Mutations in an antibody Fv directed at a DUF59 protein

The target was a DUF59 domain-containing protein from Chloroflexota.

Target sequence: MDNKDAIIEAINNVEHPAIAASLVDLGMVRDVEYQPEDQSVTLTLVLPFANILEHVRDYMVNSLYLAIQGAGGELVSVSLAQMTDEERQVFLQMEQENWRQ

Starting Fv, with each chain numbered sequentially: VH: EVQLQESGPSLVKPSQTLSLTCSVTGDSIKHGFWSWIRKFPGNKLEYMGYISFNGRTDYHPSLKSRISITRDTSKNQYYLQLNSVTTEDTATYYCASMLLAVWGAGTTVTVSS VL: DIVLTQSPATLSVTPGDSVSLSCRASQSVEEGLHWYQQKSHESPRLLIKYASQRMSGIPSRFSGSGSGTDFTLSINSVETEDFGMYFCQQAYSDPITFGGGTKLEIK

The predicted pose of the binder on its target:
Amino acid sequence: MDNKDAIIEAINNVEHPAIAASLVDLGMVRDVEYQPEDQSVTLTLVLPFANILEHVRDYMVNSLYLAIQGAGGELVSVSLAQMTDEERQVFLQMEQENWRQ
Amino acid sequence: EVQLQESGPSLVKPSQTLSLTCSVTGDSIKHGFWSWIRKFPGNKLEYMGYISFNGRTDYHPSLKSRISITRDTSKNQYYLQLNSVTTEDTATYYCASMLLAVWGAGTTVTVSS
Amino acid sequence: DIVLTQSPATLSVTPGDSVSLSCRASQSVEEGLHWYQQKSHESPRLLIKYASQRMSGIPSRFSGSGSGTDFTLSINSVETEDFGMYFCQQAYSDPITFGGGTKLEIK
């Protein structure tokens, strides 16, 4: 398995801490870039609202970091973005359908 | 189904340490954030602090000098210690996951001589 | 700390009435405001997250609105099971803080 493929698969398997769905399926991860020369990874974390509690955001970033590290990469940068209204509606529907509580 | 349950003494004397246990079922405390919250007589809620998935803690500044939150991941339990209590610490204590919006039933602790 | 001020402190109503509960933040929390219900001898239950997003299983008579500093929880046609305490909680900035609560009681 290519290191890039393993890293992408690891990212795809990271689930939201309160929603029984992956961050990728929720539309929360985009712009994943991999540099094969040093196995560094950059990505964008996409949030449904402009701000959330810092420690919750840090939890998700850490989950991505650990998944990438386990697959042989290193997460070196995370940019933040906000969902469009259309993306947020999809997110909210998935949240309601898959809430872990 | 995630469930949290508090246990510990209902009466503590002033100047002693209040020690409570939260037992968690249905999820592992190695994930997420696990909090203590108390409700005073008069219904005021105070967020006391949390222990995170990796054992890091964060405490409300007003309690930082006398609070300790610890965990035992093998028992899936986390703990509150509040030192040097006074009658002002009389409250109902809840353990909670604010991330999952799940609270224990609460345990009432009276601080009295 | 962000201070949340709830009003009124007590609201006495007859089942069937419609009511609005207010929560005002000392600074903007954008949409980062949640509403809880706590009935006697029960733990708090999350009703509304992010100002307006009703949680699964919460009756449609509950709705939330607002952003920034002014927020409203509305209950259309109050039912007998709705009596109890209601509080807001901000999820914008650490530390988490709660409002002082509104008691919804039978007239």

All structures and binding effects described here were computed rather than measured, and remain predictions however plausible they seem.

The first design changed light Asp94 to Leu in CDR-L3, a large predicted loss for binding relative to the starting Fv, which served as the reference. The aspartate had hydrogen-bonded to target His55, despite lying near the like charge of target Glu54. With leucine, the complex could not be modelled reliably. The polar contact may have been worth more than relief from the repulsion.

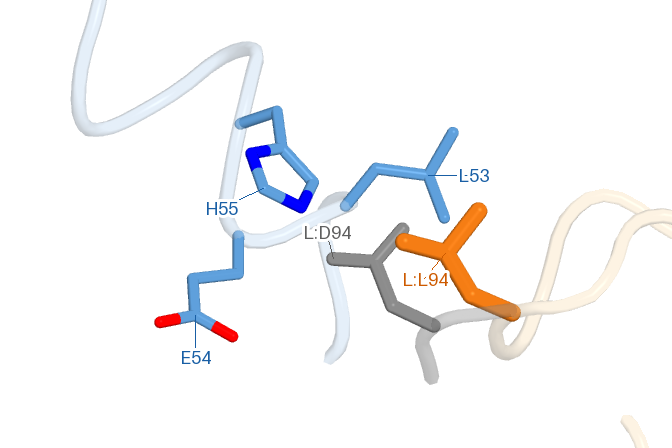
Light Asp94 to Leu beside target Leu53, Glu54 and His55, with the old side chain in gray, the new one in orange and target residues in blue. Here and below, any dashes link polar atoms that lie close in one sampled model; a bond that most other predictions lack is treated as absent in the text.

After the mutation of light Glu30 to Asp in CDR-L1, predicted affinity held. Both side chains only grazed target Ala50 and Asn51. Shortening the residue while keeping its charge apparently mattered little where contact was so light, and the reference was retained.

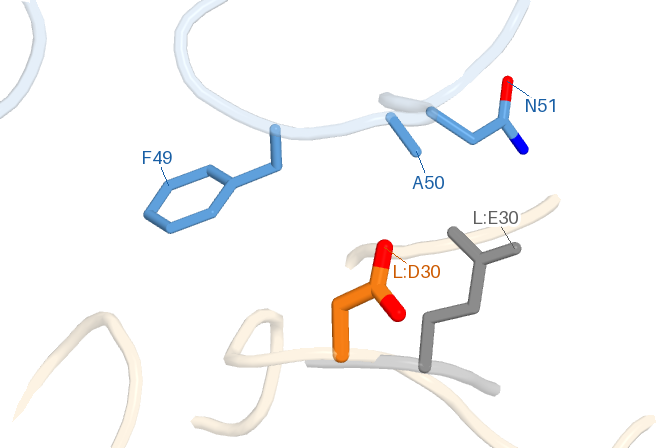
Light Glu30 to Asp, with target Phe49, Ala50 and Asn51.

Introducing heavy Leu100 to Asn in CDR-H3 gave steady binding in the model. Leucine had packed against target Ala18 and Arg100. Asparagine preserved that packing, hydrogen-bonded to the backbones of both residues, and bonded through its own backbone to target Trp99. Elsewhere, light Tyr92 lost its backbone hydrogen bond to target Asn51. Burying a polar group costs it its bonds to water, which may explain why the new bonds brought no net gain. The mutation was not kept.

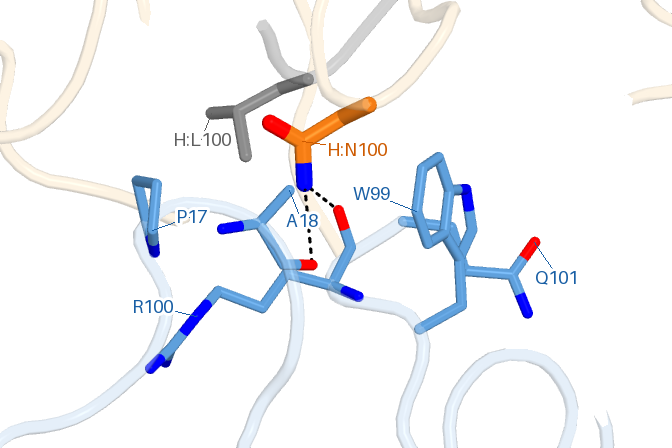
Heavy Leu100 to Asn, with target Pro17, Ala18, Trp99, Arg100 and Gln101.

For binding to the target, light Ala91 to Leu in CDR-L3 was predicted to be severely detrimental. The alanine methyl had rested against target Leu53, whereas the mutant yielded no dependable bound structure. A larger hydrophobic residue might seem a natural partner for leucine, but there was probably no room for it. Alanine stayed.

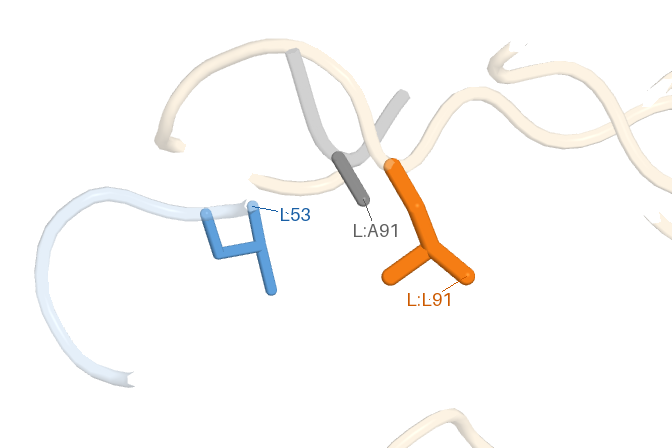
Light Ala91 to Leu, with target Leu53.

Light Ser93 to Arg, in the same loop, made no appreciable difference to computed binding and was set aside. Arginine, like serine, merely brushed target Leu53, and it formed no salt bridge. Light Asp94 no longer sat close to the charge of target Glu54, while light Lys49 stopped packing against target Glu95. These shifts may have been minor or may have offset each other.

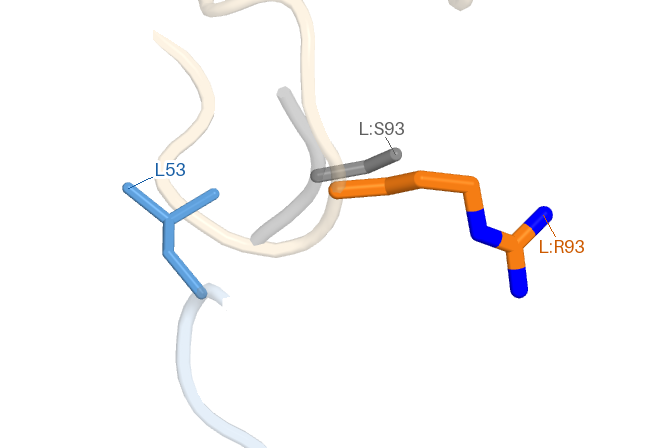
Light Ser93 to Arg, with target Leu53.

With the neighbouring mutation, light Tyr92 to Trp, expected affinity stayed about level. Tyrosine had packed against target Asn51 and hydrogen-bonded to it through the backbone. Tryptophan lost that bond but covered target Ala50 as well as Asn51. The exchange seemed an even one, and the reference was unchanged.

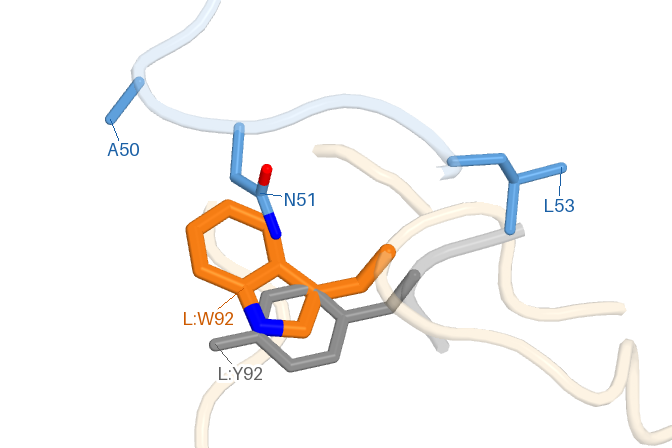
Light Tyr92 to Trp, with target Ala50, Asn51 and Leu53.

When light Asp94 to Met was introduced, modelled binding became far looser, and the design was dropped. As with leucine, no trustworthy complex emerged. Methionine is flexible and unbranched, so the shape of leucine was unlikely to be the whole problem. Both results suggested a need for a short polar side chain able to bond to target His55.

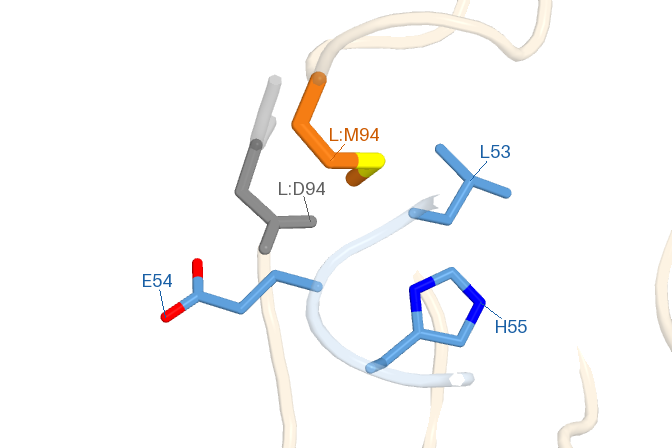
Light Asp94 to Met, with target Leu53, Glu54 and His55.

As far as predicted binding went, heavy Tyr50 to Trp in CDR-H2 was neutral. Either ring packed against target His55, and the larger one reached no additional partner. An aromatic face of either size appeared to serve, so tyrosine remained.

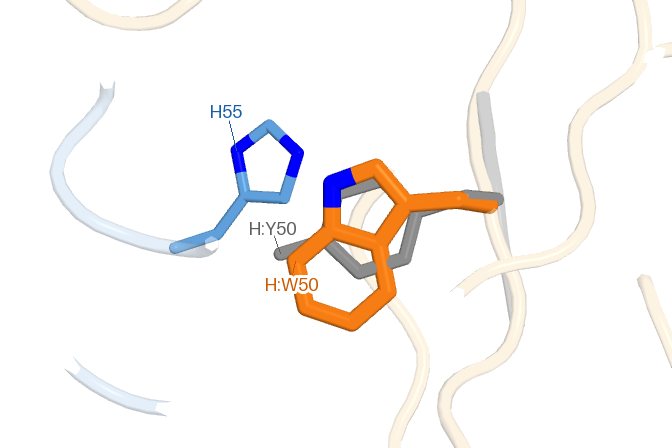
Heavy Tyr50 to Trp, with target His55.

Light Gly32 to Leu in CDR-L1 amounted to a clear gain in computed binding. Glycine had made no persistent contact, whereas leucine packed against target Phe49. Light Tyr50 now lay against target Leu92 and hydrogen-bonded to target Glu95, and heavy Leu100 gained a backbone hydrogen bond to target Gln101. In exchange, light Lys49, Gln53 and Ala91 stopped packing against target Glu95, Leu92 and Leu53, respectively. Covering the phenyl ring with a nonpolar side chain was the likeliest source of the benefit, although the rearrangement may have contributed. This design became the reference.

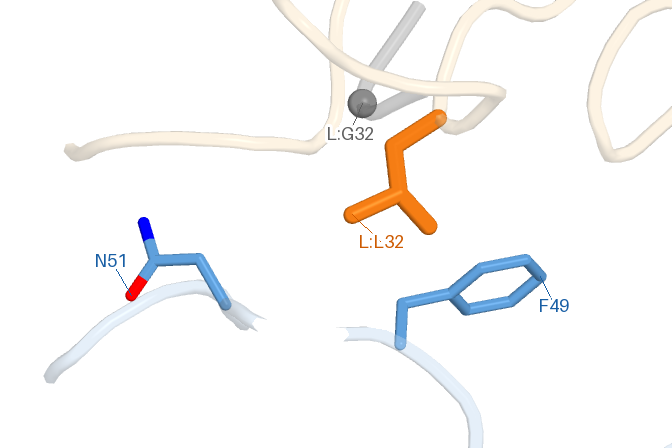
Light Gly32 to Leu, with target Phe49 and Asn51.

As a result of heavy His31 to Ser in CDR-H1, predicted affinity fell below that of the new reference. Neither residue did more than skim target Tyr59, so direct contacts did not explain the decline. The recently acquired backbone bond from heavy Leu100 to target Gln101 disappeared, hinting at an indirect effect. Histidine was retained.

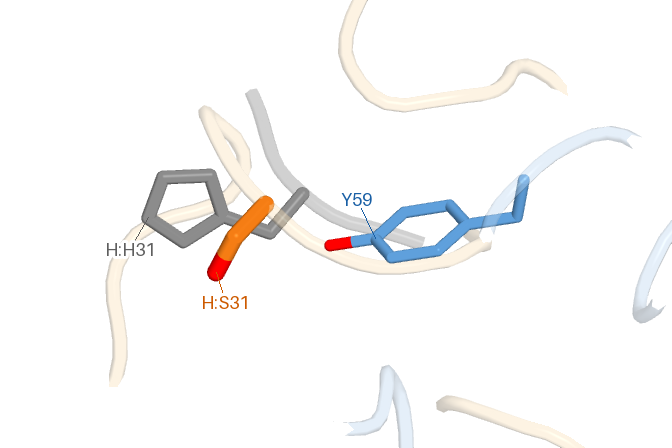
Heavy His31 to Ser, with target Tyr59.

Introducing heavy Gly32 to Thr, one position along, led to tighter modelled binding. Glycine had formed a backbone hydrogen bond to target Tyr59. Threonine instead packed against target Pro17 and hydrogen-bonded to its backbone, while light Met55 regained contact with target Trp99. A hydroxyl paired with a methyl seemed well suited to a proline, which offers both a carbonyl and a nonpolar ring. The mutation joined light Leu32 in the reference.

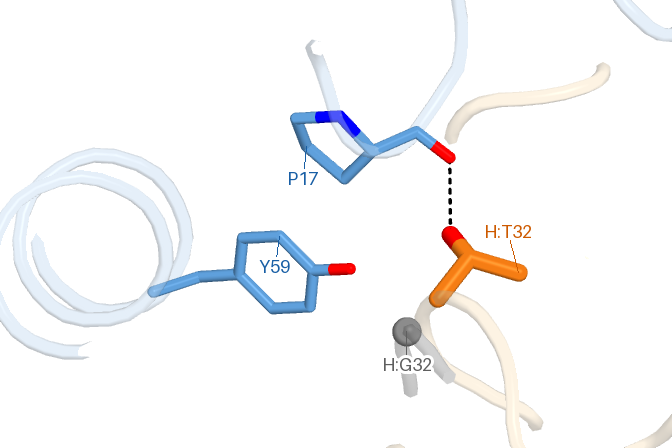
Heavy Gly32 to Thr, with target Pro17 and Tyr59.

In terms of expected binding, heavy Leu99 to Gly in CDR-H3 was highly detrimental and was rejected. Leucine had packed against target Pro17, Ala18 and Val56, with a backbone hydrogen bond to target Trp99. Glycine kept no lasting contact. Heavy Leu100 also stopped packing against target Ala18 and Arg100, and heavy Phe33 left target Val56. Heavy Met98 came to rest on target Pro17 and Val56, and light Leu32 reached target Asn51, but these contacts did not compensate. The leucine probably both filled a hydrophobic patch and steadied its loop.

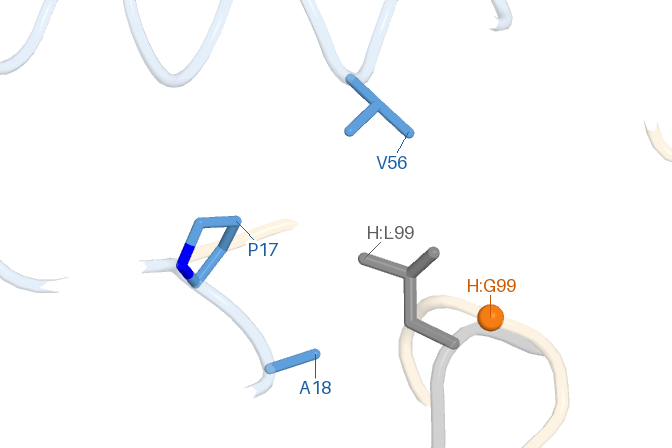
Heavy Leu99 to Gly, with target Pro17, Ala18 and Val56.

Heavy Ala101 to Ile, also in CDR-H3, was a large loss for predicted binding and was discarded. Alanine had packed against target Trp99 and made a backbone hydrogen bond to target Gln101. With isoleucine, no credible binding geometry was found. A bulky side chain, branched close to the backbone, may have crowded the tryptophan or distorted the loop.

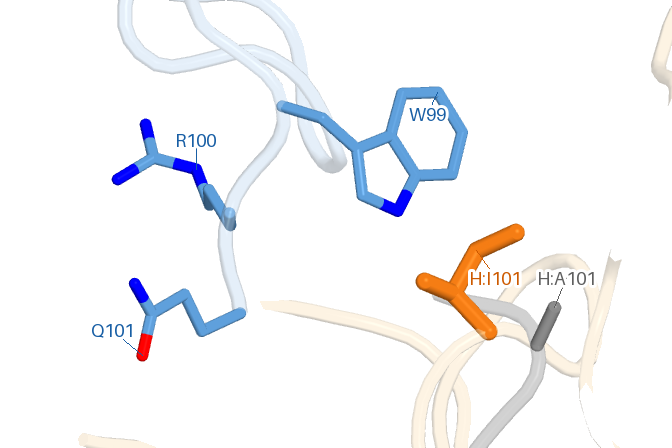
Heavy Ala101 to Ile, with target Trp99, Arg100 and Gln101.

Following heavy Phe53 to Pro in CDR-H2, computed affinity increased. Proline packed against target Tyr59, as phenylalanine had, and heavy Val2 gained contact with target Gln101. However, heavy Thr32 and Phe33 stopped packing against target Pro17 and Val56, respectively, and heavy Ala101 lost its backbone bond to target Gln101. The contacts alone did not account for the improvement. Proline often stacks well on aromatic rings and may also have stiffened the loop. The design was adopted as the reference.

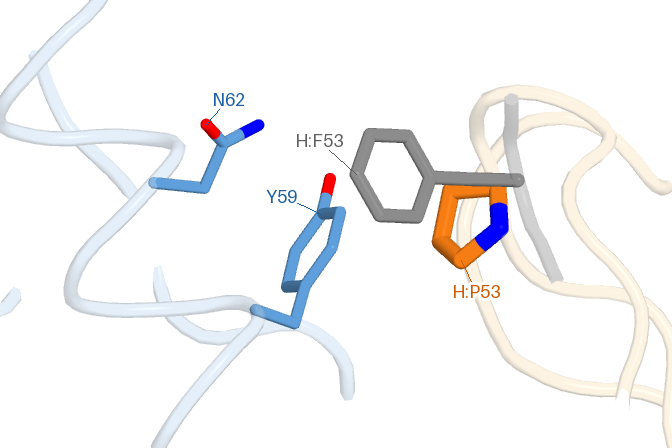
Heavy Phe53 to Pro, with target Tyr59 and Asn62.

When heavy Phe33 to Ile was introduced in CDR-H1, modelled binding loosened. Phenylalanine had spanned target Pro17, His55 and Tyr59; isoleucine kept the latter pair but exchanged Pro17 for Val56. Heavy Arg56 formed a salt bridge with target Asp58, and heavy Ala101 recovered its backbone bond to target Gln101. Against this, heavy Val2, heavy Leu99 and light Lys49 lost their packing against target Gln101, Ala18 and Trp99, respectively. A broad aromatic face probably suited this cluster of rings better, and phenylalanine was kept.

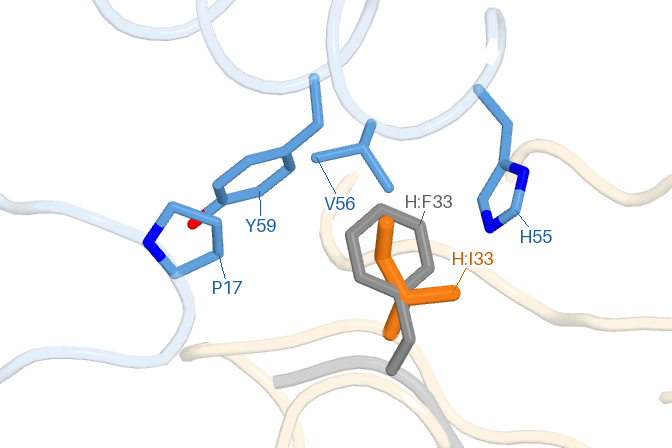
Heavy Phe33 to Ile, with target Pro17, His55, Val56 and Tyr59.

The best design overall thus combined light Gly32 to Leu, heavy Gly32 to Thr and heavy Phe53 to Pro. It was predicted to bind far better than the starting Fv, and its interface was modelled with confidence.

Final sequence: VH: EVQLQESGPSLVKPSQTLSLTCSVTGDSIKHTFWSWIRKFPGNKLEYMGYISPNGRTDYHPSLKSRISITRDTSKNQYYLQLNSVTTEDTATYYCASMLLAVWGAGTTVTVSS VL: DIVLTQSPATLSVTPGDSVSLSCRASQSVEELLHWYQQKSHESPRLLIKYASQRMSGIPSRFSGSGSGTDFTLSINSVETEDFGMYFCQQAYSDPITFGGGTKLEIK

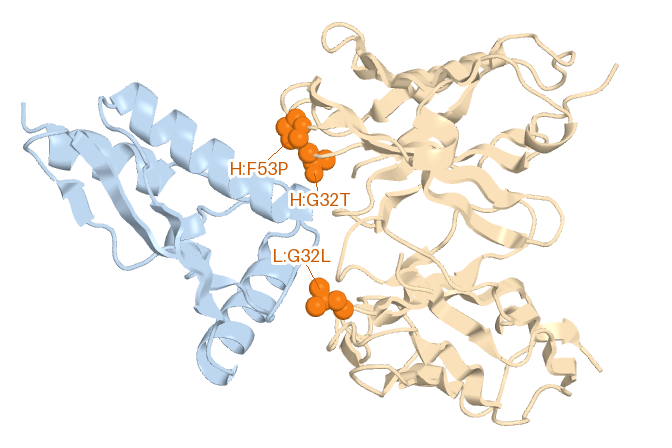
The whole final complex, with the target in pale blue, the binder in pale orange and side chains that differ from the start as orange spheres.

Against this target, the predictions favored thorough coverage of the surface formed by its Pro17, Ala18, His55, Val56 and Tyr59. That called for a substantial hydrophobic side chain at heavy 99, aromatic rings at heavy 33 and 50, threonine at heavy 32 to bond to the backbone of target Pro17, and proline at heavy 53 against target Tyr59. On the light chain, they favored leucine at 32 against target Phe49 and aspartate at 94 to bond to target His55. Light Lys49 and Tyr50 supplied a salt bridge and a hydrogen bond to target Glu95, although neither was tested by mutation.

The predictions argued against hydrophobic replacements for light Asp94, added bulk at light Ala91 or heavy Ala101, and removal of the heavy Leu99 side chain. Less strongly, they disfavored isoleucine at heavy 33 and serine in place of heavy His31. The alternatives tried at light 30, 92 and 93 and at heavy 50 and 100 were tolerated without benefit. Added side-chain volume was favored where a glycine had left a nonpolar target ring within reach, whereas the alanines that had rested against the target were best left small.